Client: What is the target, and where does the binder sit?

Consultant: It is maleylacetoacetate isomerase, an enzyme of tyrosine breakdown. The site is a largely helical, hydrophobic surface bordered by polar residues and loops. Every structure and binding outcome here is a computational prediction, with no assay behind it.

Client: The target sequence is: MLNSMDSKPILYSYFRSSCSWRVRIALALKGIAYDQVPVNLLKDGGQQFSAEFKALNPMQQVPALKIDGITLSQSNLSILQRMGEKKMEWAQQCITSGFQALEQILQHTAGRYCVGDEVSMADLCLVPQVFNAERYKVDLSPYPTITRINKALLELEAFKASHPSRQPDTPAELRA

The starting minibinder, 74 residues long, is: SLNQKDAEILLKDFLGLQPKELPKTIKDLAKIHFDALGLNKSDEEIDEVISQAGSDTDVVIFFILHEIEYMTGN

The predicted pose of the binder on its target:
């Protein structure tokens, strides 16, 4: 949890990264203003591997949140980016298996959102993962509870403002 | 308290693990979850994750979504 600070936090983020989006949602929900510095994971072999970014974050990962001169980062494993031809099938299998488990649990936990009627940590993770599922072309028709909750959450300003389509590094053709 | 069916869904159905008995607390579940990912989380780090959740159920759902995120690199 972020505390009050001498200076505005700096979030090093990639617009399509679900990890980055989760942090953007949390900051928006808490009303914490921050500066965003894009790190494109696809350009130039991955800008997270640049010497400039390595000096900032030796783990070479996004998201990274800089507060009062201290860099906080979260590990993000990109195994599938290096596997080649099986990347899509593996991602689809992981998402499908996880969504099948989640849909079962939501049958007894869900209200307006994942756990009752109040936004919780689960909701912050759900929305970016549904976006990820759509990018991997997973059929969401078997998951009506997941779909309903995702739609409801996307009506909230914190989720709209932090959306991948509304970030400084969103390509013009993908902007909403 | 930790719902035993939810723990079973996460550990057996999703993660494919075969624990001798299901964990009874969310903290024990969290240790299994992070170990399965190969993440070396301290007790303090696990407590921090749990403290940000509204309930044990909230943590279980987070763990499912976190595993997907980890395995897909997103």
């Amino acid at each position: 949890m972020l505390n009050s600070m001498d200076s505005k936090p700096i979030l090093y983020s990639y617009f399509r990264s679900s990890c980055s989006w989760r942090v953007r949602i949390a900051l928006a929900l808490k009303g914490i203003a921050y500066d965003q510095v894009p790190v494109n994971l696809l350009k130039d072999g991955g800008q997270q591997f640049s010497a400039e970014f390595k000096a900032l974050n030796p783990m070479q990962q996004v998201p990274a949140l800089k507060i009062d001169g201290i860099t906080l980062s979260q590990s993000n494993l990109s195994i599938l980016q290096r596997m080649g031809e099986k990347k899509m099938e593996w991602a689809q299998q992981c998402i499908t298996s996880g969504f099948q488990a989640l849909e079962q649990i939501l049958q007894h936990t869900a209200g307006r959102y994942c756990v009752g009627d109040e936004v919780s940590m689960a909701d912050l993770c759900l929305v970016p993962q549904v976006f990820n599922a759509e990018r991997y072309k997973v059929d969401l028709s078997p998951y009506p509870t997941i779909t309903r909750i995702n739609k409801a959450l996307l009506e909230l300003e914190a989720f709209k403002a932090s959306h991948p389509s509304r970030q400084p590094d969103t390509p013009a053709e993908l902007r909403a | 308290s930790l719902n035993q069916k939810d723990a079973e869904i996460l550990l057996k159905d999703f993660l494919g693990l075969q624990p001798k008995e299901l964990p009874k607390t969310i903290k024990d579940l969290a240790k299994i979850h992070f170990d399965a990912l190969g993440l070396n989380k301290s007790d303090e780090e696990i407590d921090e994750v749990i403290s940000q959740a509204g309930s044990d159920t909230d943590v279980v759902i987070f763990f499912i979504l976190h595993e997907i995120e980890y395995m897909t690199g997103n």

If D58E were the only change, would binding remain the same?

Consultant: No, it is predicted to fall sharply. Binder Asp58, in helix 4, hydrogen-bonds to target Ser120 and the backbone of Met121 and Ala122. The longer glutamate loses the Ala122 bond, the pose shifts, and binder Met71 loses its backbone bond to target Trp90. This design seems unable to absorb the extra length.

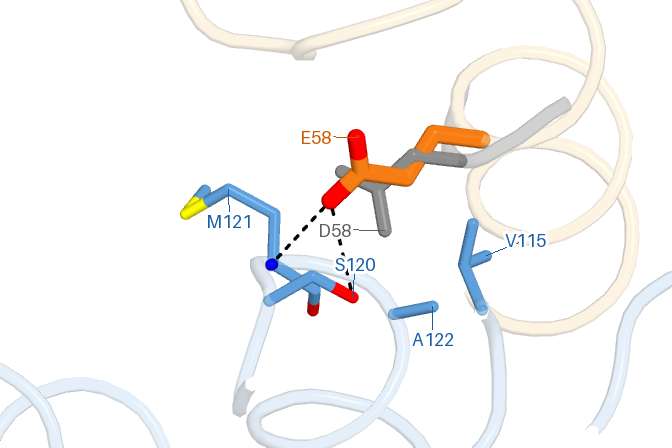
D58E beside target Val115, Ser120, Met121 and Ala122, with the old side chain gray, the new one orange and target residues blue. Each close-up shows one of several predicted models, with close polar atoms joined by dashes; the text goes by what most predictions agree on, which may be fewer bonds.

Client: F14G: keep or toss?

Consultant: Toss; predicted binding is far worse. Binder Phe14, in helix 1, rests on target Ser97 and Gly98, and the mutant has no reliable pose. Glycine removes the side chain and may also loosen the helix.

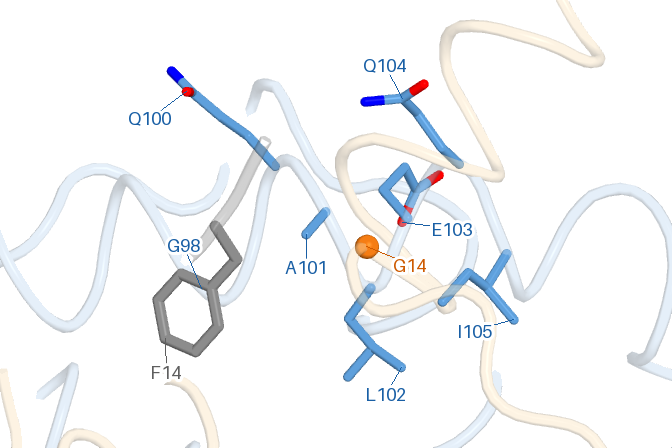
F14G overlaid on the earlier pose, near target Gly98, Ala101 and Ile105.

Client: In which direction do E48T and E69I push binding?

Consultant: Steeply downward, in the prediction. Binder Glu48, in helix 3, has no steady target contact, while Glu69, in helix 4, touches target Cys19 and forms a salt bridge with Arg22. The mutant cannot be placed with confidence. Losing the charge pair could matter, but so could threonine's poor fit in helices.

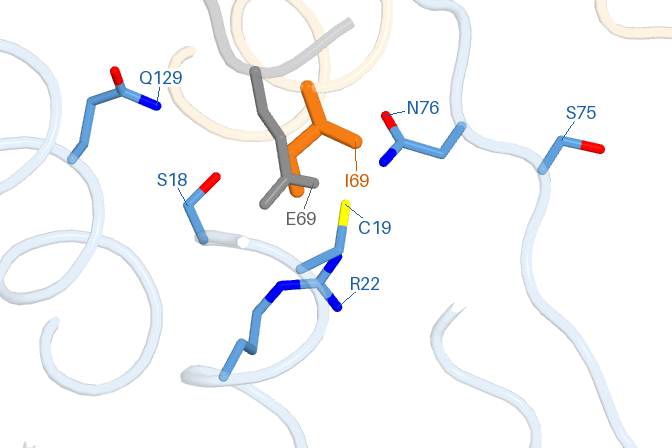
E69I overlaid on the earlier pose, near target Cys19 and Arg22.

Client: With D6N and D58E together, would binding hold?

Consultant: No, it is expected to drop greatly. Binder Asp6, in helix 1, lies against target Ile105 and hydrogen-bonds to His108, while binder Asp58 holds the target's Ser120 region. The new contacts are too uncertain to read. D58E is already damaging alone, so D6N need not be at fault.

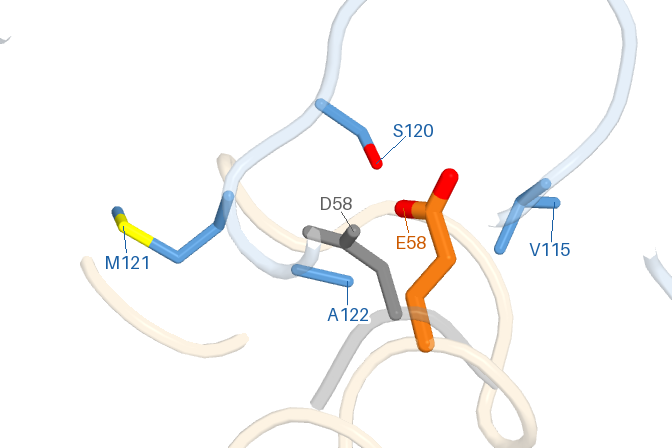
D58E near target Val115, Ser120, Met121 and Ala122.

Client: Keep or toss D58W with E69L?

Consultant: Toss; computed binding worsens severely, and no dependable pose emerges. Tryptophan cannot accept the hydrogen bonds that binder Asp58 does, and leucine cannot pair with the charge of target Arg22. Their shares of the damage cannot be separated here.

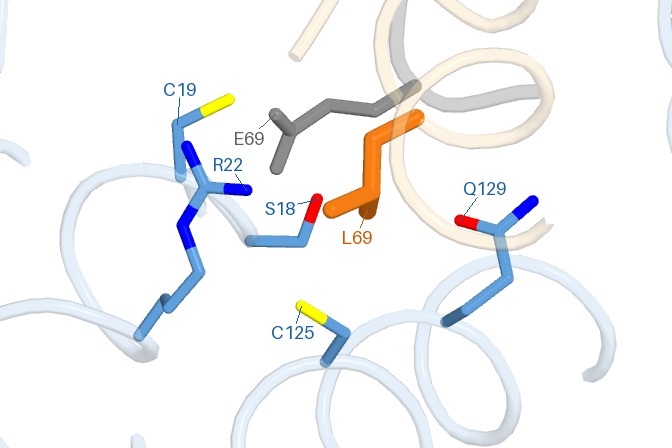
E69L near target Cys19, Arg22 and Gln129.

Client: Which way does I61R push binding?

Consultant: Far downward, as modelled. Binder Ile61, in helix 4, nestles among target Leu102, Ile105 and Ala122. With arginine there is no convincing placement, probably because a long, charged side chain suits that hydrophobic patch poorly.

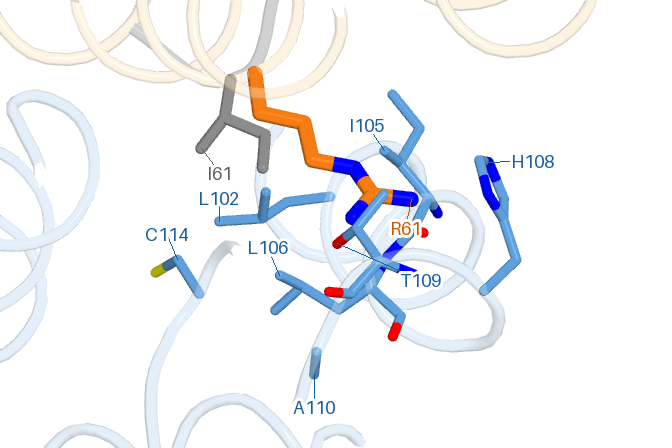
I61R overlaid on the earlier pose, near target Leu102, Ile105 and Leu106.

Client: If D6Y and I64F were the only differences, would binding stay the same?

Consultant: No, a large decrease is predicted. Binder Tyr6 touches target Ile105 and Thr109 but gives up the His108 hydrogen bond. In helix 4, binder Ile64 lies on target Gly98, Ala101 and Leu102, whereas phenylalanine meets Ala101 and Ile105, perhaps being too bulky for the original spot. Either mutation could be responsible, and new contacts near the binder's C-terminus do not compensate.

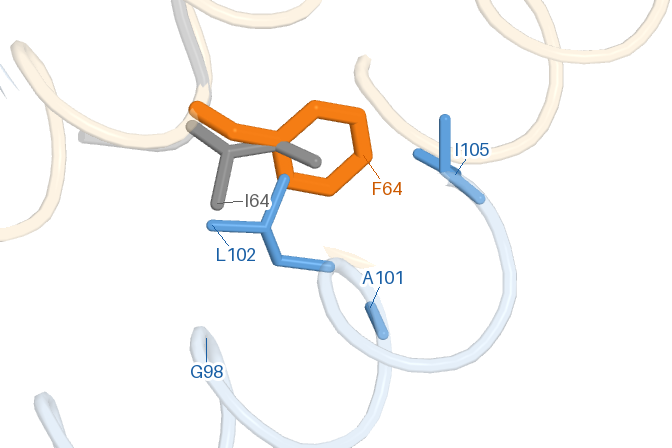
I64F beside target Gly98, Ala101, Leu102 and Ile105.

Client: G54K with Y70V: keep or toss?

Consultant: Keep; predicted binding improves, and this replaces the start as the working design. Binder Gly54, in a loop, has no stable contact, but lysine lies against target Val115 and Ser120 and hydrogen-bonds to the Val115 backbone. In helix 4, binder Tyr70 only grazes target Leu77, and valine grazes Asn76. Binder Asn74 loses its backbone bond to target Cys19. The lysine's reach is a plausible cause of the gain, though neither mutation appears alone.

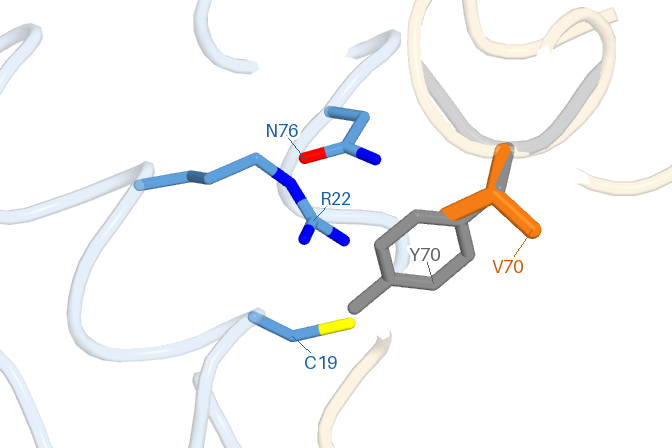
Y70V near target Cys19, Arg22 and Asn76, with the old binder overlaid on the new pose.

Client: In which direction does F62S move binding?

Consultant: Sharply downward, by prediction. Binder Phe62, in helix 4, covers target Met121 and Cys125. Serine keeps Met121 and hydrogen-bonds to the Ala122 backbone, but loses Cys125. A polar bond seems a poor substitute for the ring's hydrophobic packing.

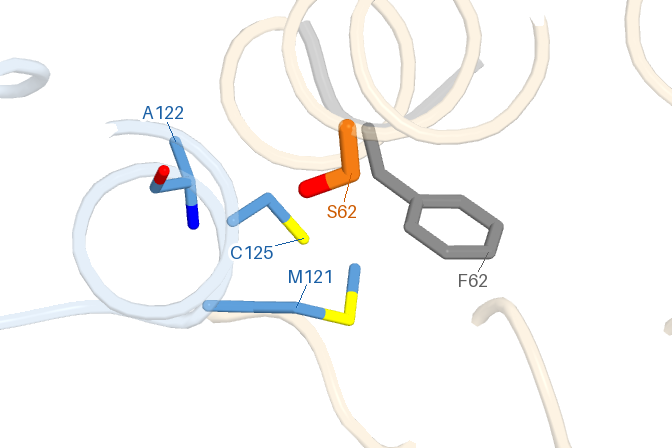
F62S near target Met121, Ala122 and Cys125, with the old binder overlaid on the new pose.

Client: If E67W alone were added to the working design, would binding remain the same?

Consultant: No, it is predicted to increase, so the mutation is carried forward. Binder Glu67, in helix 4, makes no lasting contact, while tryptophan reaches target Cys94, probably burying more nonpolar surface. Binder Lys54 also gains a salt bridge with target Glu118, although binder Ile9 and Ile64 lose some packing.

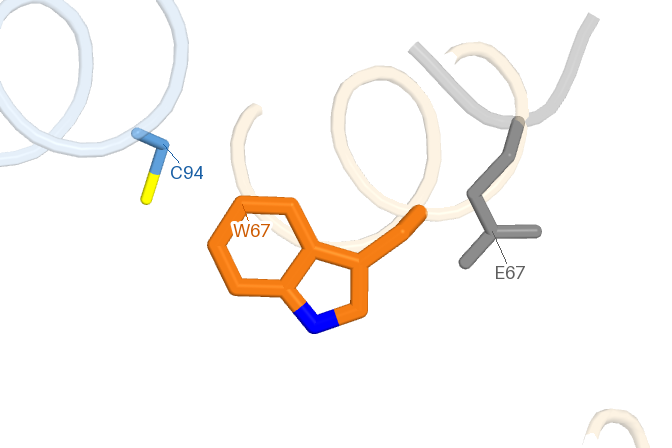
E67W beside target Cys94.

Client: Keep or toss D6N by itself?

Consultant: Either; computed binding is about the same, so binder Asp6 stays. Asparagine still touches target Ile105 but drops the His108 hydrogen bond, which suggests that bond contributes little here.

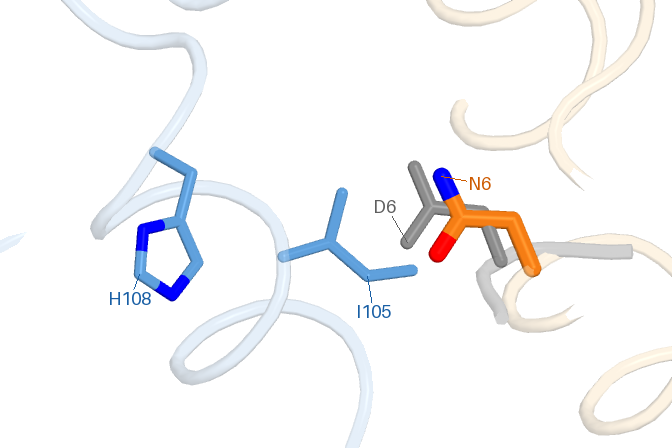
D6N beside target Ile105 and His108.

Client: Where does N74Q push binding?

Consultant: Nowhere much, in the prediction, and the working design is unchanged. The binder's terminal Asn74 touches target Asn132 and hydrogen-bonds to Tyr136. Glutamine keeps the former and bonds to target Arg135 instead, apparently an even trade.

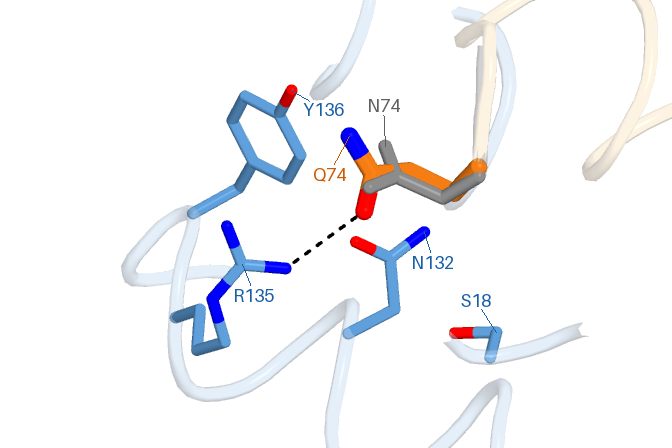
N74Q near target Asn132, Arg135 and Tyr136.

Client: Would binding be the same with F14Y and V49M?

Consultant: Yes, roughly, as modelled, so neither is adopted. Binder Tyr14 meets target Ser97, Gly98 and Ala101 just as phenylalanine does, and binder Met49, in helix 3, meets target Met121 as valine does. The pose shifts, with binder Ile64 gaining packing and Trp67 losing target Cys94, changes that may cancel out.

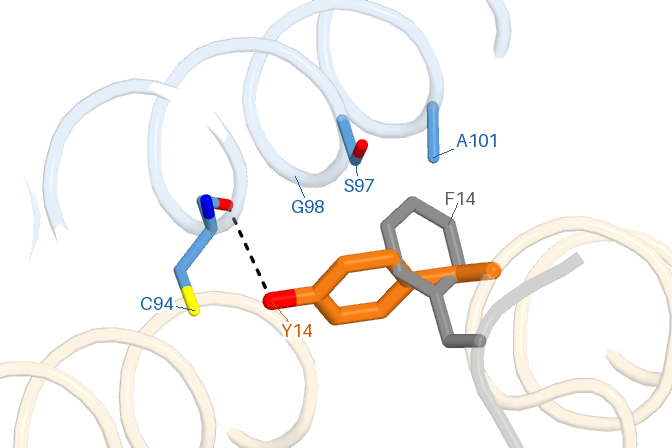
F14Y near target Ser97, Gly98 and Ala101.

Client: F14V: keep or toss?

Consultant: Keep; binding is expected to improve, and it joins the working design. Binder Val14 gives up the ring's contacts with target Ser97 and Gly98 and only brushes Ala101. However, binder Ile9 regains target Ala101 and Gln104, and binder Ile64 regains Ala101 too. A smaller side chain may let those neighbors settle, whereas glycine may remove too much or make the helix too flexible.

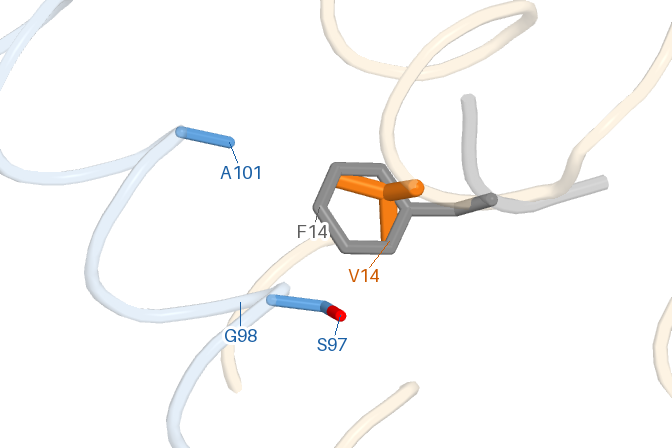
F14V near target Ser97, Gly98 and Ala101.

Client: In which direction does D58E push binding in this working design?

Consultant: Predicted binding stays about where it is, and binder Asp58 is retained. Here glutamate preserves the hydrogen bonds to target Ser120 and the Met121 and Ala122 backbone. In the starting design it loses the Ala122 bond and fares far worse, so its cost seems to depend on whether the surrounding interface keeps that network intact.

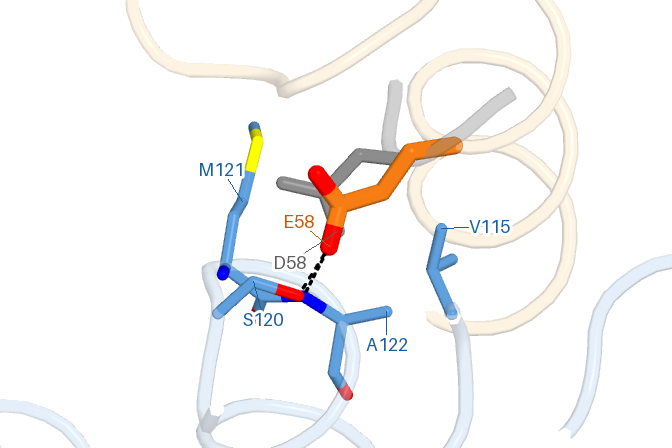
D58E beside target Val115, Ser120, Met121 and Ala122.

Client: If V49I and E69L were the only differences, would binding remain the same?

Consultant: Yes, the prediction is much the same, and neither is kept. Binder residue 49 only skims target Met121 either way. Binder Leu69 still touches target Cys19 but loses the Arg22 salt bridge. That bridge looks dispensable here, which cautions against blaming it for the earlier losses involving this position.

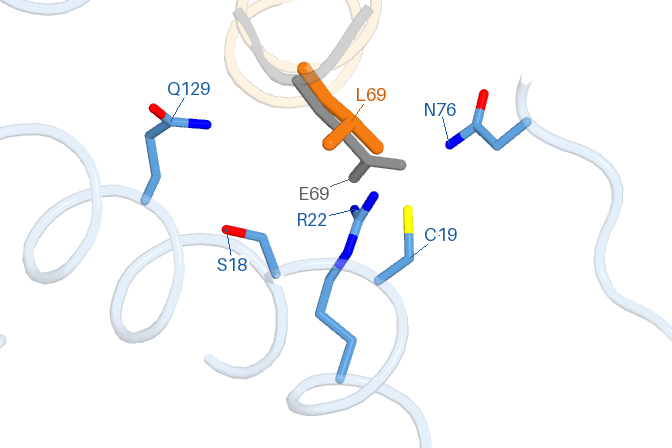
E69L near target Ser18, Cys19 and Arg22.

Client: Which design comes out best overall?

Consultant: The one with G54K, Y70V, E67W and F14V. It is predicted to bind far better than the start, with a confidently modelled interface: SLNQKDAEILLKDVLGLQPKELPKTIKDLAKIHFDALGLNKSDEEIDEVISQAKSDTDVVIFFILHWIEVMTGN

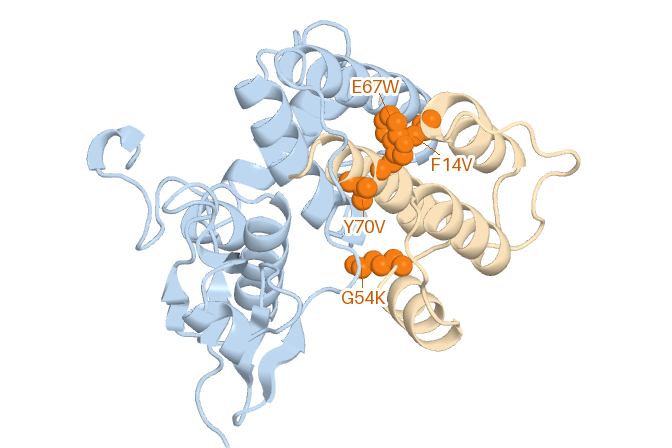
The whole final complex, with the target pale blue, the binder pale orange and side chains that differ from the start as orange spheres.

Client: So what does this target want from a binder?

Consultant: The predictions favor a hydrophobic face on binder helix 4, where Ile61, Phe62, Ile64, Leu65 and Ile68 cover the target around Gly98, Leu102, Ile105, Met121 and Cys125. Binder Trp67 extends that face to target Cys94 and Ser97. In helix 1, they favor a compact valine at binder position 14, with Ile9 lying against the target helix.

At the polar edge, they favor a carboxylate at binder position 58 for target Ser120 and the adjoining backbone, with aspartate the safer choice. Binder Lys54, which pairs with target Glu118, is favored in company with binder Val70. Binder positions 6, 49, 69 and 74 tolerate some substitution, at least in the later designs.

They argue against charge at binder position 61, a small polar residue at 62 and glycine at 14. Large aromatics at 6, 58 and 64 are also suspect, though each appears only alongside another mutation.